Nanobody variants against a PepSY domain-containing protein

The target is a PepSY domain-containing protein from Rhodocyclaceae: MKLHHLIVAASSVLMGTAAFAGPTCTETPESSWMPQTTMLRKLVDAGYTLERFQVTKGNCYELYGTDKDGNKVEIYHNPVDGSVVESKTKTKTKKS

The starting nanobody, numbered sequentially along its chain, is: QLQLQESGPGLVKPSETLSLTCTVSGGSISSGGYVWGWIRQPPGKGLEWIGHIFAVGFADYNPSLENRVTISVDTSKNQFSLKLSSVTAADTAVYYCARQGFSYTGRRTVAVRGQGTLVTVSS

Here is the predicted structure of the unmutated complex.
């Protein structure tokens, strides 16, 4: 029975068509990056509350979380040294 | 239809270890880069964040509990777990597993959580 093998091949083609917008942080290979767990420790020690953390197609360590003041942040880091490449902060909406 | 379900003993003796497992269905722990967390609600009190873990194994804990808590993940079983050692009556609570959470002080919100399981610490 070979039906499920054909389905698997078609599925992988579909995953390759998604466009992903975002910065390019490095052209270096992953072997030169700090480990993800090291980056996560640095972010926690800096006072962020972490919600999501992932490697982007632009070779960034992307953080979604909250800063010490409660503002939602989306930050892209160079995975080699942890430097910020792009940062977006959404201040909490307030009446006034 | 992501679903989370808590399992484990509902009664734990003082000084022993509380142990719970969360089984995730309708989605994969290893996708999306989300945190997977445990929260609890003691009787008559608000929600308290216990901690969370990323699929890569990085865990972060509520500082008030960090000496007694371990959260683990098993991506092959699509499960994550809680162990809380040296329990006392103060650890009696409804325990929830969840995807995504903020601490109470950081206004954590829960995107998806289980139904909760009552764990009673009693001799």
């Amino acid at each position: 029975m070979k039906l499920h093998h054909l389905i698997v091949a078609a599925s992988s083609v579909l995953m390759g068509t998604a466009a992903f917008a975002g910065p390019t942080c490095t052209e270096t290979p992953e072997s030169s990056w700090m480990p993800q767990t090291t980056m996560l420790r640095k972010l926690v020690d800096a006072g962020y509350t972490l919600e999501r953390f992932q490697v982007t197609k632009g070779n960034c360590y992307e953080l979604y979380g909250t800063d010490k003041d409660g503002n939602k942040v989306e930050i892209y880091h160079n995975p080699v040294d942890g430097s910020v490449v792009e940062s977006k902060t959404k201040t909490k909406t307030k009446k006034s | 239809q992501l679903q989370l379900q808590e399992s484990g003993p509902g009664l734990v003796k003082p000084s022993e270890t509380l142990s719970l497992t969360c089984t995730v269905s309708g989605g994969s722990i290893s996708s999306g880069g989300y945190v997977w967390g445990w929260i609890r609600q003691p009787p008559g009190k608000g929600l308290e964040w216990i901690g969370h873990i990323f699929a890569v194994g990085f865990a972060d804990y509520n500082p008030s509990l960090e000496n007694r808590v371990t959260i683990s993940v098993d991506t092959s079983k699509n499960q994550f777990s809680l162990k809380l050692s040296s329990v006392t009556a103060a650890d009696t609570a409804v325990y929830y597993c969840a995807r995504q959470g903020f601490s109470y002080t950081g206004r954590r919100t829960v995107a998806v959580r289980g139904q909760g399981t009552l764990v009673t610490v009693s001799s």

All structures and binding changes described here are computed predictions, not experimental observations.

The first mutant carries Gly33→Ala in CDR1, where the glycine forms a backbone-to-backbone hydrogen bond with target Phe53. It is expected to be a weaker binder than its parent, the starting design, which stays in place. No reliable bound structure emerges. This close approach to a target strand may leave little room even for a methyl group.

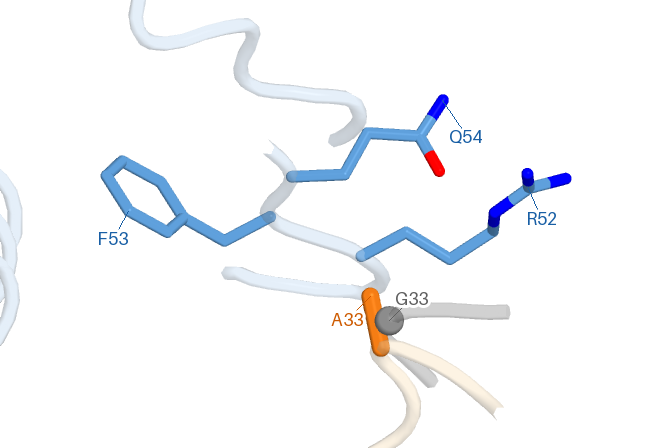
Gly33→Ala beside target Arg52, Phe53 and Gln54, with the old residue in gray, the new in orange and the target's residues in blue. The close-ups each come from a single predicted structure, whose polar contacts are dashed; the discussion ignores those that don't recur across predictions.

Gly32→Lys + Gly106→Val changes a CDR1 glycine whose backbone hydrogen-bonds to target Arg52 and a CDR3 glycine that grazes target Thr66. A much weaker binder is expected, and its placement is uncertain. Lysine could repel the arginine, or either loop could need glycine's flexibility.

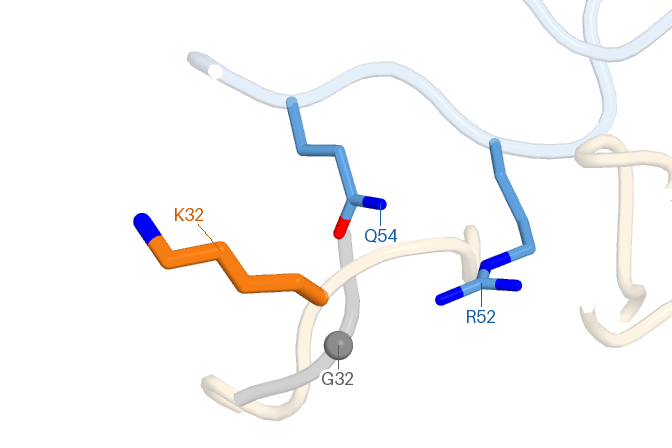
Gly32→Lys, overlaid on the parent's pose, near target Arg52 and Gln54.

Gly33→Lys + Ala59→Glu alters the glycine paired with target Phe53 and a CDR2 alanine with no lasting target contact. This mutant is expected to bind far more weakly, with no well-defined complex. The alanine result at position 33 makes lysine the likelier cause, though Glu59 may contribute.

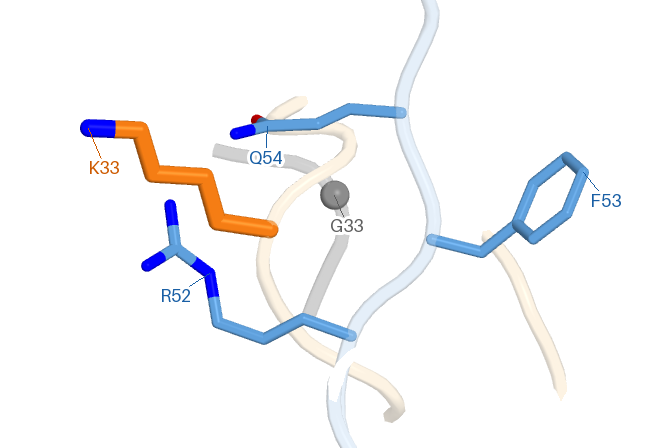
Gly33→Lys, overlaid on the parent's pose, with target Arg52, Phe53 and Gln54.

Gly33→Asn puts a small polar side chain at that same backbone contact with target Phe53. The expectation is a much weaker binder, whose position on the target is unresolved. Asparagine can often adopt glycine-like backbone angles, so the result hints at a lack of space.

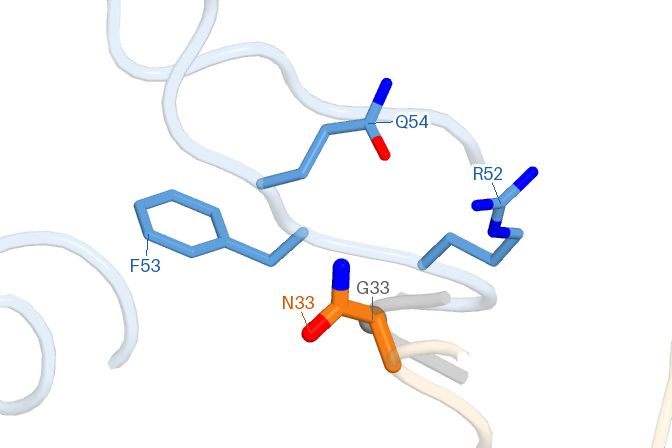
Gly33→Asn next to target Arg52, Phe53 and Gln54.

In CDR3, Gln100→Val replaces a glutamine that just brushes target Glu51. The mutant is expected to be a weaker binder. It yields no dependable structure, and so faint an original contact does not explain the loss.

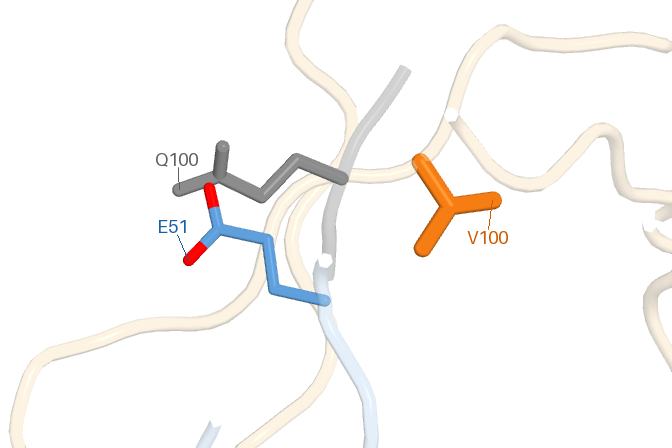
Gln100→Val with target Glu51.

Gly33→Glu + Phe54→Tyr changes both the partner of target Phe53 in CDR1 and a CDR2 ring resting against target Leu40, Leu50, Arg52 and Phe53. Together they are expected to give a far weaker binder, with no clear binding mode. Crowding at position 33 could suffice, so the effect of the tyrosine hydroxyl remains unknown.

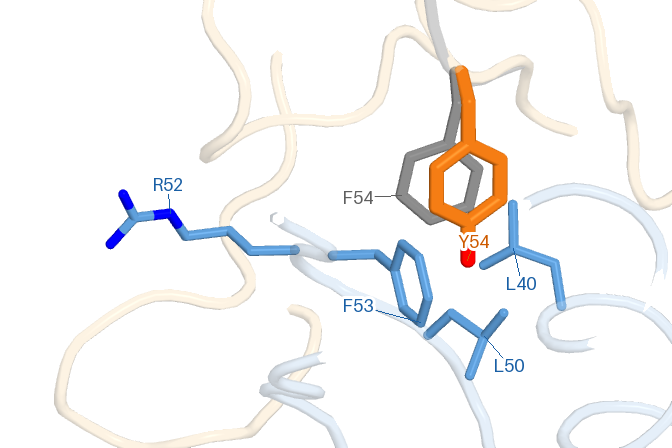
Phe54→Tyr, overlaid on the parent's pose, among target Leu40, Leu50, Arg52 and Phe53.

Ser103→Asp adds a negative charge at a CDR3 position that makes no consistent target contact. A far weaker binder is expected, and no trustworthy contacts are available to explain it. Repulsion from target Glu51 or a change in loop shape is possible.

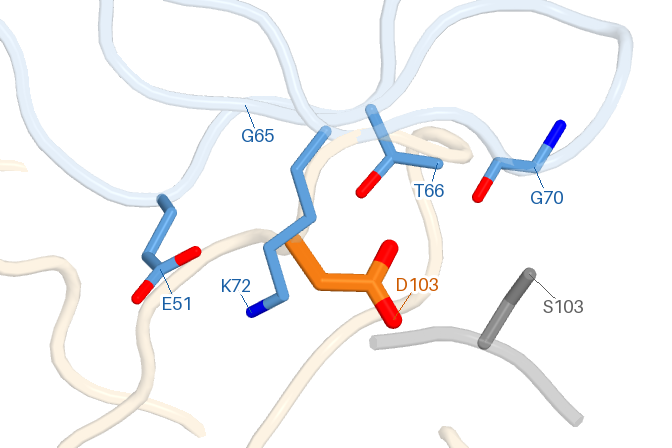
Ser103→Asp, overlaid on the parent's pose, near target Glu51, Thr66, Gly70 and Lys72.

Gly32→Trp + Phe102→Thr enlarges the glycine bonded to target Arg52 and removes a CDR3 ring lying against target Glu51 and Lys72. This pair is expected to be a much weaker binder and cannot be placed with confidence. Added bulk in CDR1, lost packing in CDR3, or both could be responsible.

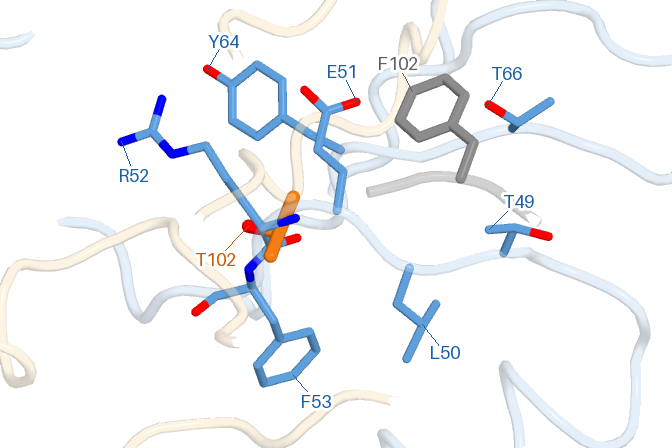
Phe102→Thr, overlaid on the parent's pose, with target Thr49 through Phe53, Tyr64 and Thr66.

Phe54→Leu + Phe102→Trp trims the side chain against target Leu40, Leu50, Arg52 and Phe53 while enlarging the one against target Glu51 and Lys72. Expected binding is far weaker, and the complex is poorly defined. Both residues remain hydrophobic, which suggests that shape matters at one site or both.

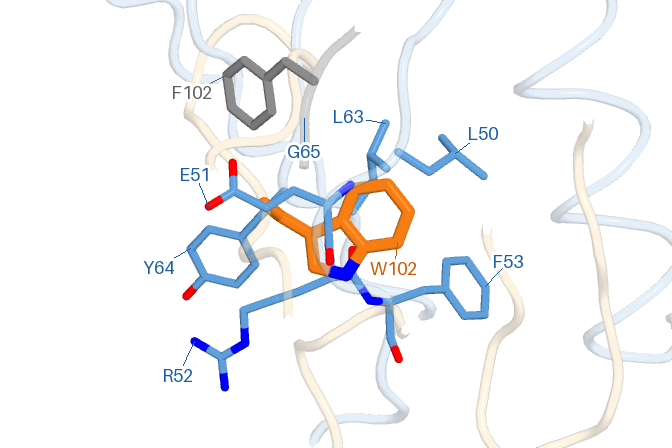
Phe102→Trp, overlaid on the parent's pose, with target Leu50 through Phe53 and Leu63 through Gly65.

Asp60→Ile replaces a CDR2 aspartate that has no stable contact with the target. The mutant is expected to be a stronger binder and becomes the parent. Ile60 nestles against target Val44 and Leu50, probably extending the hydrophobic contact that binder Phe54 and Phe58 make across the helix and neighboring strand. Elsewhere, binder Val56 gains contact with target Thr37, while binder Phe102 loses its packing against target Glu51.

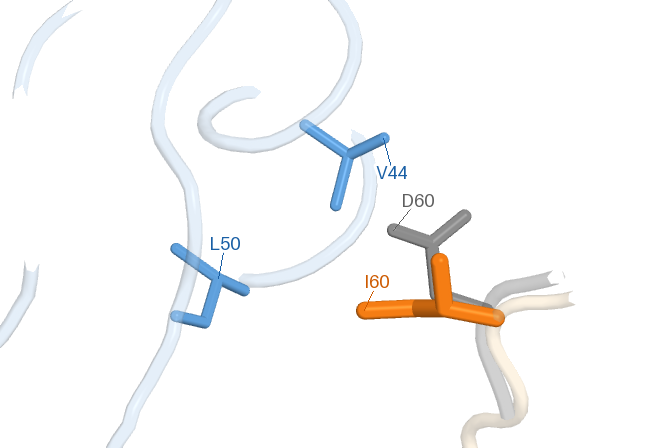
Asp60→Ile with target Val44 and Leu50.

On the Ile60 parent, Gly33→Val introduces a branched side chain where the backbone pairs with target Phe53. The result is expected to be a much weaker binder. No convincing complex is modelled, again consistent with a tight space beside the strand.

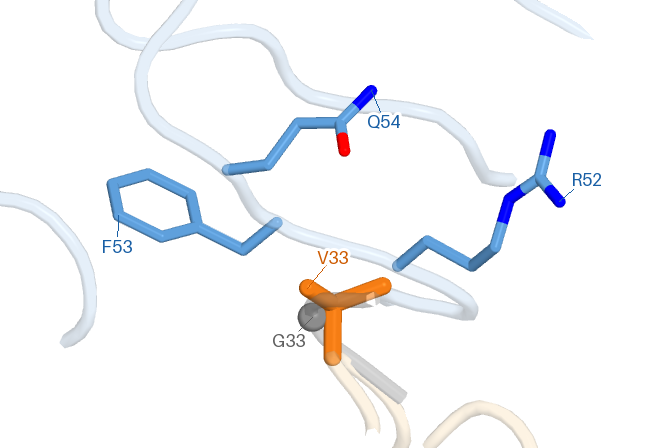
Gly33→Val beside target Arg52, Phe53 and Gln54.

Val56→Ile + Tyr104→Arg changes a CDR2 valine touching target Thr37 and a CDR3 tyrosine with no persistent contact. This is expected to be about as strong a binder as the parent, so neither replacement is kept. Ile56 shifts to target Gln36 and Leu40, and Arg104 lies against target Lys92. Binder Phe102 regains target Glu51 and makes a backbone hydrogen bond to target Lys72, but binder Ile60 loses target Leu50. The gains and losses may simply cancel.

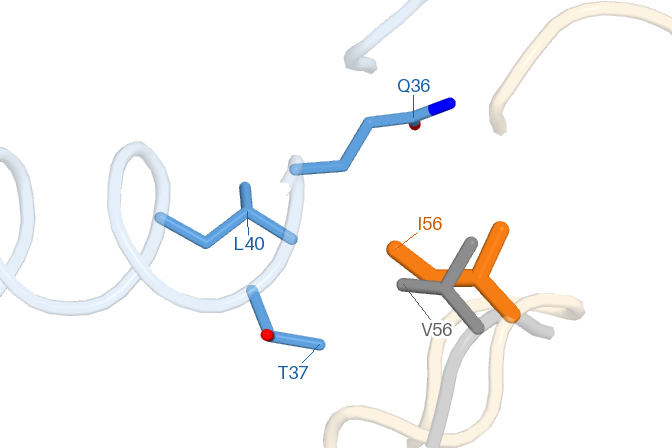
Val56→Ile with target Gln36, Thr37 and Leu40.

Phe58→Leu replaces the CDR2 ring that lies along the target helix at Thr37, Leu40, Arg41 and Val44. A much weaker binder is expected, without a settled bound structure. Leucine is hydrophobic but probably too small to cover the same stretch of helix.

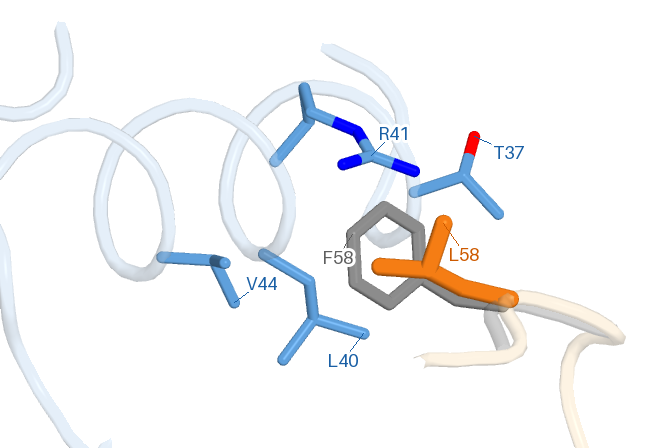
Phe58→Leu against target Thr37, Leu40, Arg41 and Val44.

Phe58→Val puts a shorter, branched side chain in place of the same helix-facing ring. It too is expected to be a far weaker binder. Its contacts are uncertain, but valine presumably reaches even less of that surface.

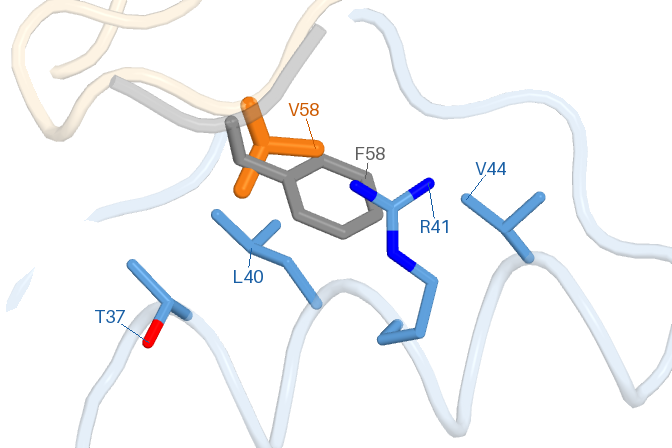
Phe58→Val against target Thr37, Leu40, Arg41 and Val44.

With Phe58→Ser, the ring on the helix gives way to a small polar group. The mutant is expected to bind much more weakly, and its placement is unreliable. Taken together, the three replacements suggest that this site needs a broad, flat side chain.

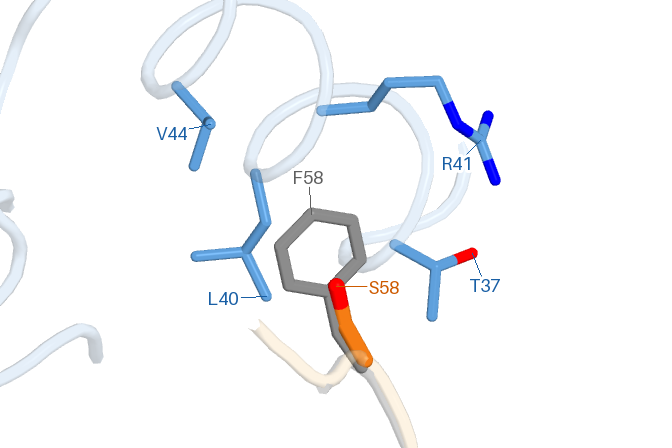
Phe58→Ser, overlaid on the parent's pose, with target Thr37, Leu40, Arg41 and Val44.

Gly33→Asn recurs, now on the Ile60 parent, at the backbone contact with target Phe53. Once more the expectation is a far weaker binder with no clear binding mode. The extra packing in CDR2 apparently cannot make up for disturbing CDR1.

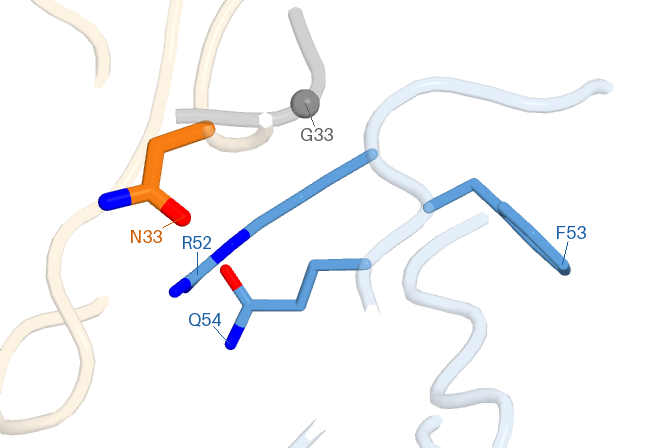
Gly33→Asn with target Arg52, Phe53 and Gln54.

Gln100→Pro + Tyr104→Gln changes two CDR3 residues, the first grazing target Glu51 and the second lacking a regular partner. The pair is expected to be a stronger binder and joins Ile60 in the parent. Pro100 has no sustained target contact, Gln104 lightly touches target Gly70, Lys72, Lys90 and Lys92, and binder Phe102 again meets target Glu51. Proline may set the loop's shape in a way valine does not, and glutamine may suit the lysine-rich surface, but neither can be credited alone.

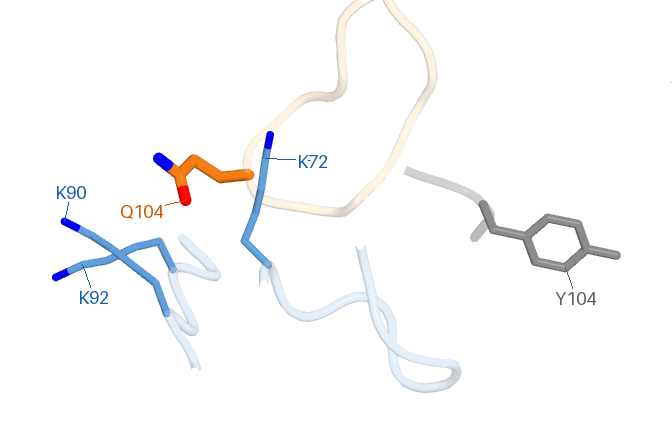
Tyr104→Gln, with the previous binder overlaid on the new pose, near target Lys72, Lys90 and Lys92.

Val35→Tyr enlarges a CDR1 residue that, in this parent, only skims target Leu50 and Glu51. The mutant is expected to be a weaker binder and is set aside. Tyr35 does rest against target Leu50, so the contacts alone do not explain the loss. Its bulk may hinder the loop's approach to the strand.

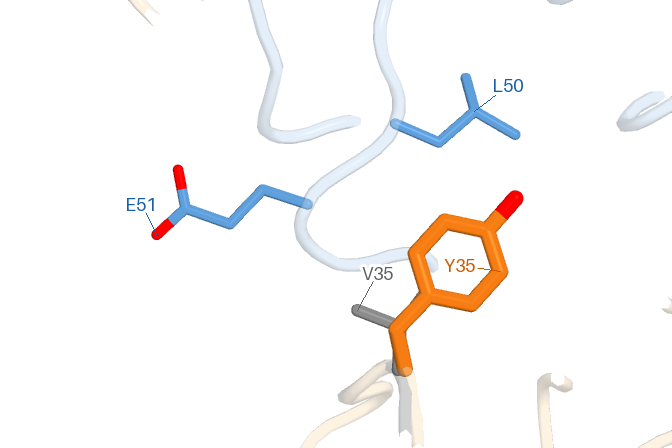
Val35→Tyr with target Leu50 and Glu51.

Thr105→Gly removes a CDR3 side chain at a position in slight contact with target Gly70 and Lys92. A stronger binder is expected, and the replacement is kept. Gly105 forms a backbone-to-backbone hydrogen bond with target Gly70, and the backbone of binder Phe102 gains a hydrogen bond to target Glu51. Glycine probably lets the loop bend or approach closely enough to make these bonds.

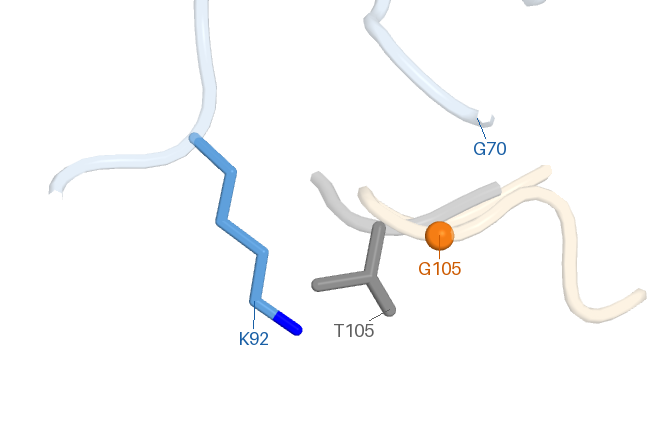
Thr105→Gly with target Gly70 and Lys92.

The best design overall carries Asp60→Ile + Gln100→Pro + Tyr104→Gln + Thr105→Gly. It has a confidently modelled interface and is expected to be a far stronger binder than the starting nanobody. Its sequence is: QLQLQESGPGLVKPSETLSLTCTVSGGSISSGGYVWGWIRQPPGKGLEWIGHIFAVGFAIYNPSLENRVTISVDTSKNQFSLKLSSVTAADTAVYYCARPGFSQGGRRTVAVRGQGTLVTVSS

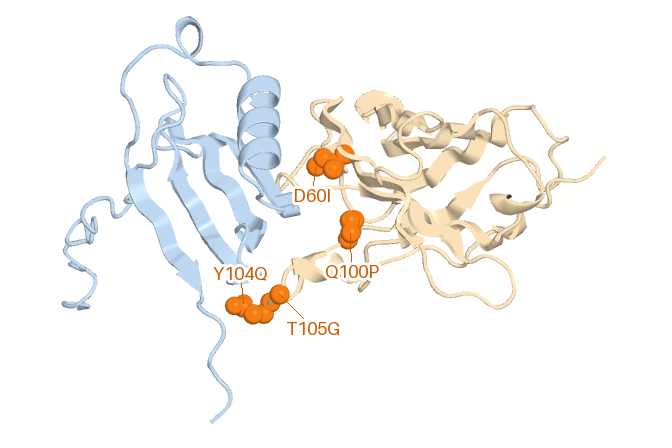
The final complex, with the target in pale blue, the binder in pale orange and side chains that differ from the start as orange spheres.

The predictions favor a binder that covers the target's helix and adjacent strand with hydrophobic CDR2 side chains. Binder Phe58 spans target Thr37, Leu40, Arg41 and Val44, and smaller residues there are strongly disfavored. Binder Ile60 adds aliphatic packing against target Val44 and Leu50. Binder Phe54 sits against target Leu40, Leu50, Arg52 and Phe53, although its replacements were only assessed alongside other changes.

They also favor close backbone contact with the target's strands. In CDR1, Gly32, Gly33 and Val35 hydrogen-bond through their backbones to target Arg52, Phe53 and Glu51, respectively, while Tyr34 leans on that arginine. In CDR3, Phe102 covers target Thr49, Leu50 and Glu51 and makes backbone hydrogen bonds to target Glu51 and Lys72. Glycine is preferred at binder position 105, opposite target Gly70, and Pro100 with Gln104 is favored as a pair, the glutamine resting on target Lys92. The predictions argue against any side chain at binder position 33, tyrosine at 35, valine at 100 and aspartate at 103.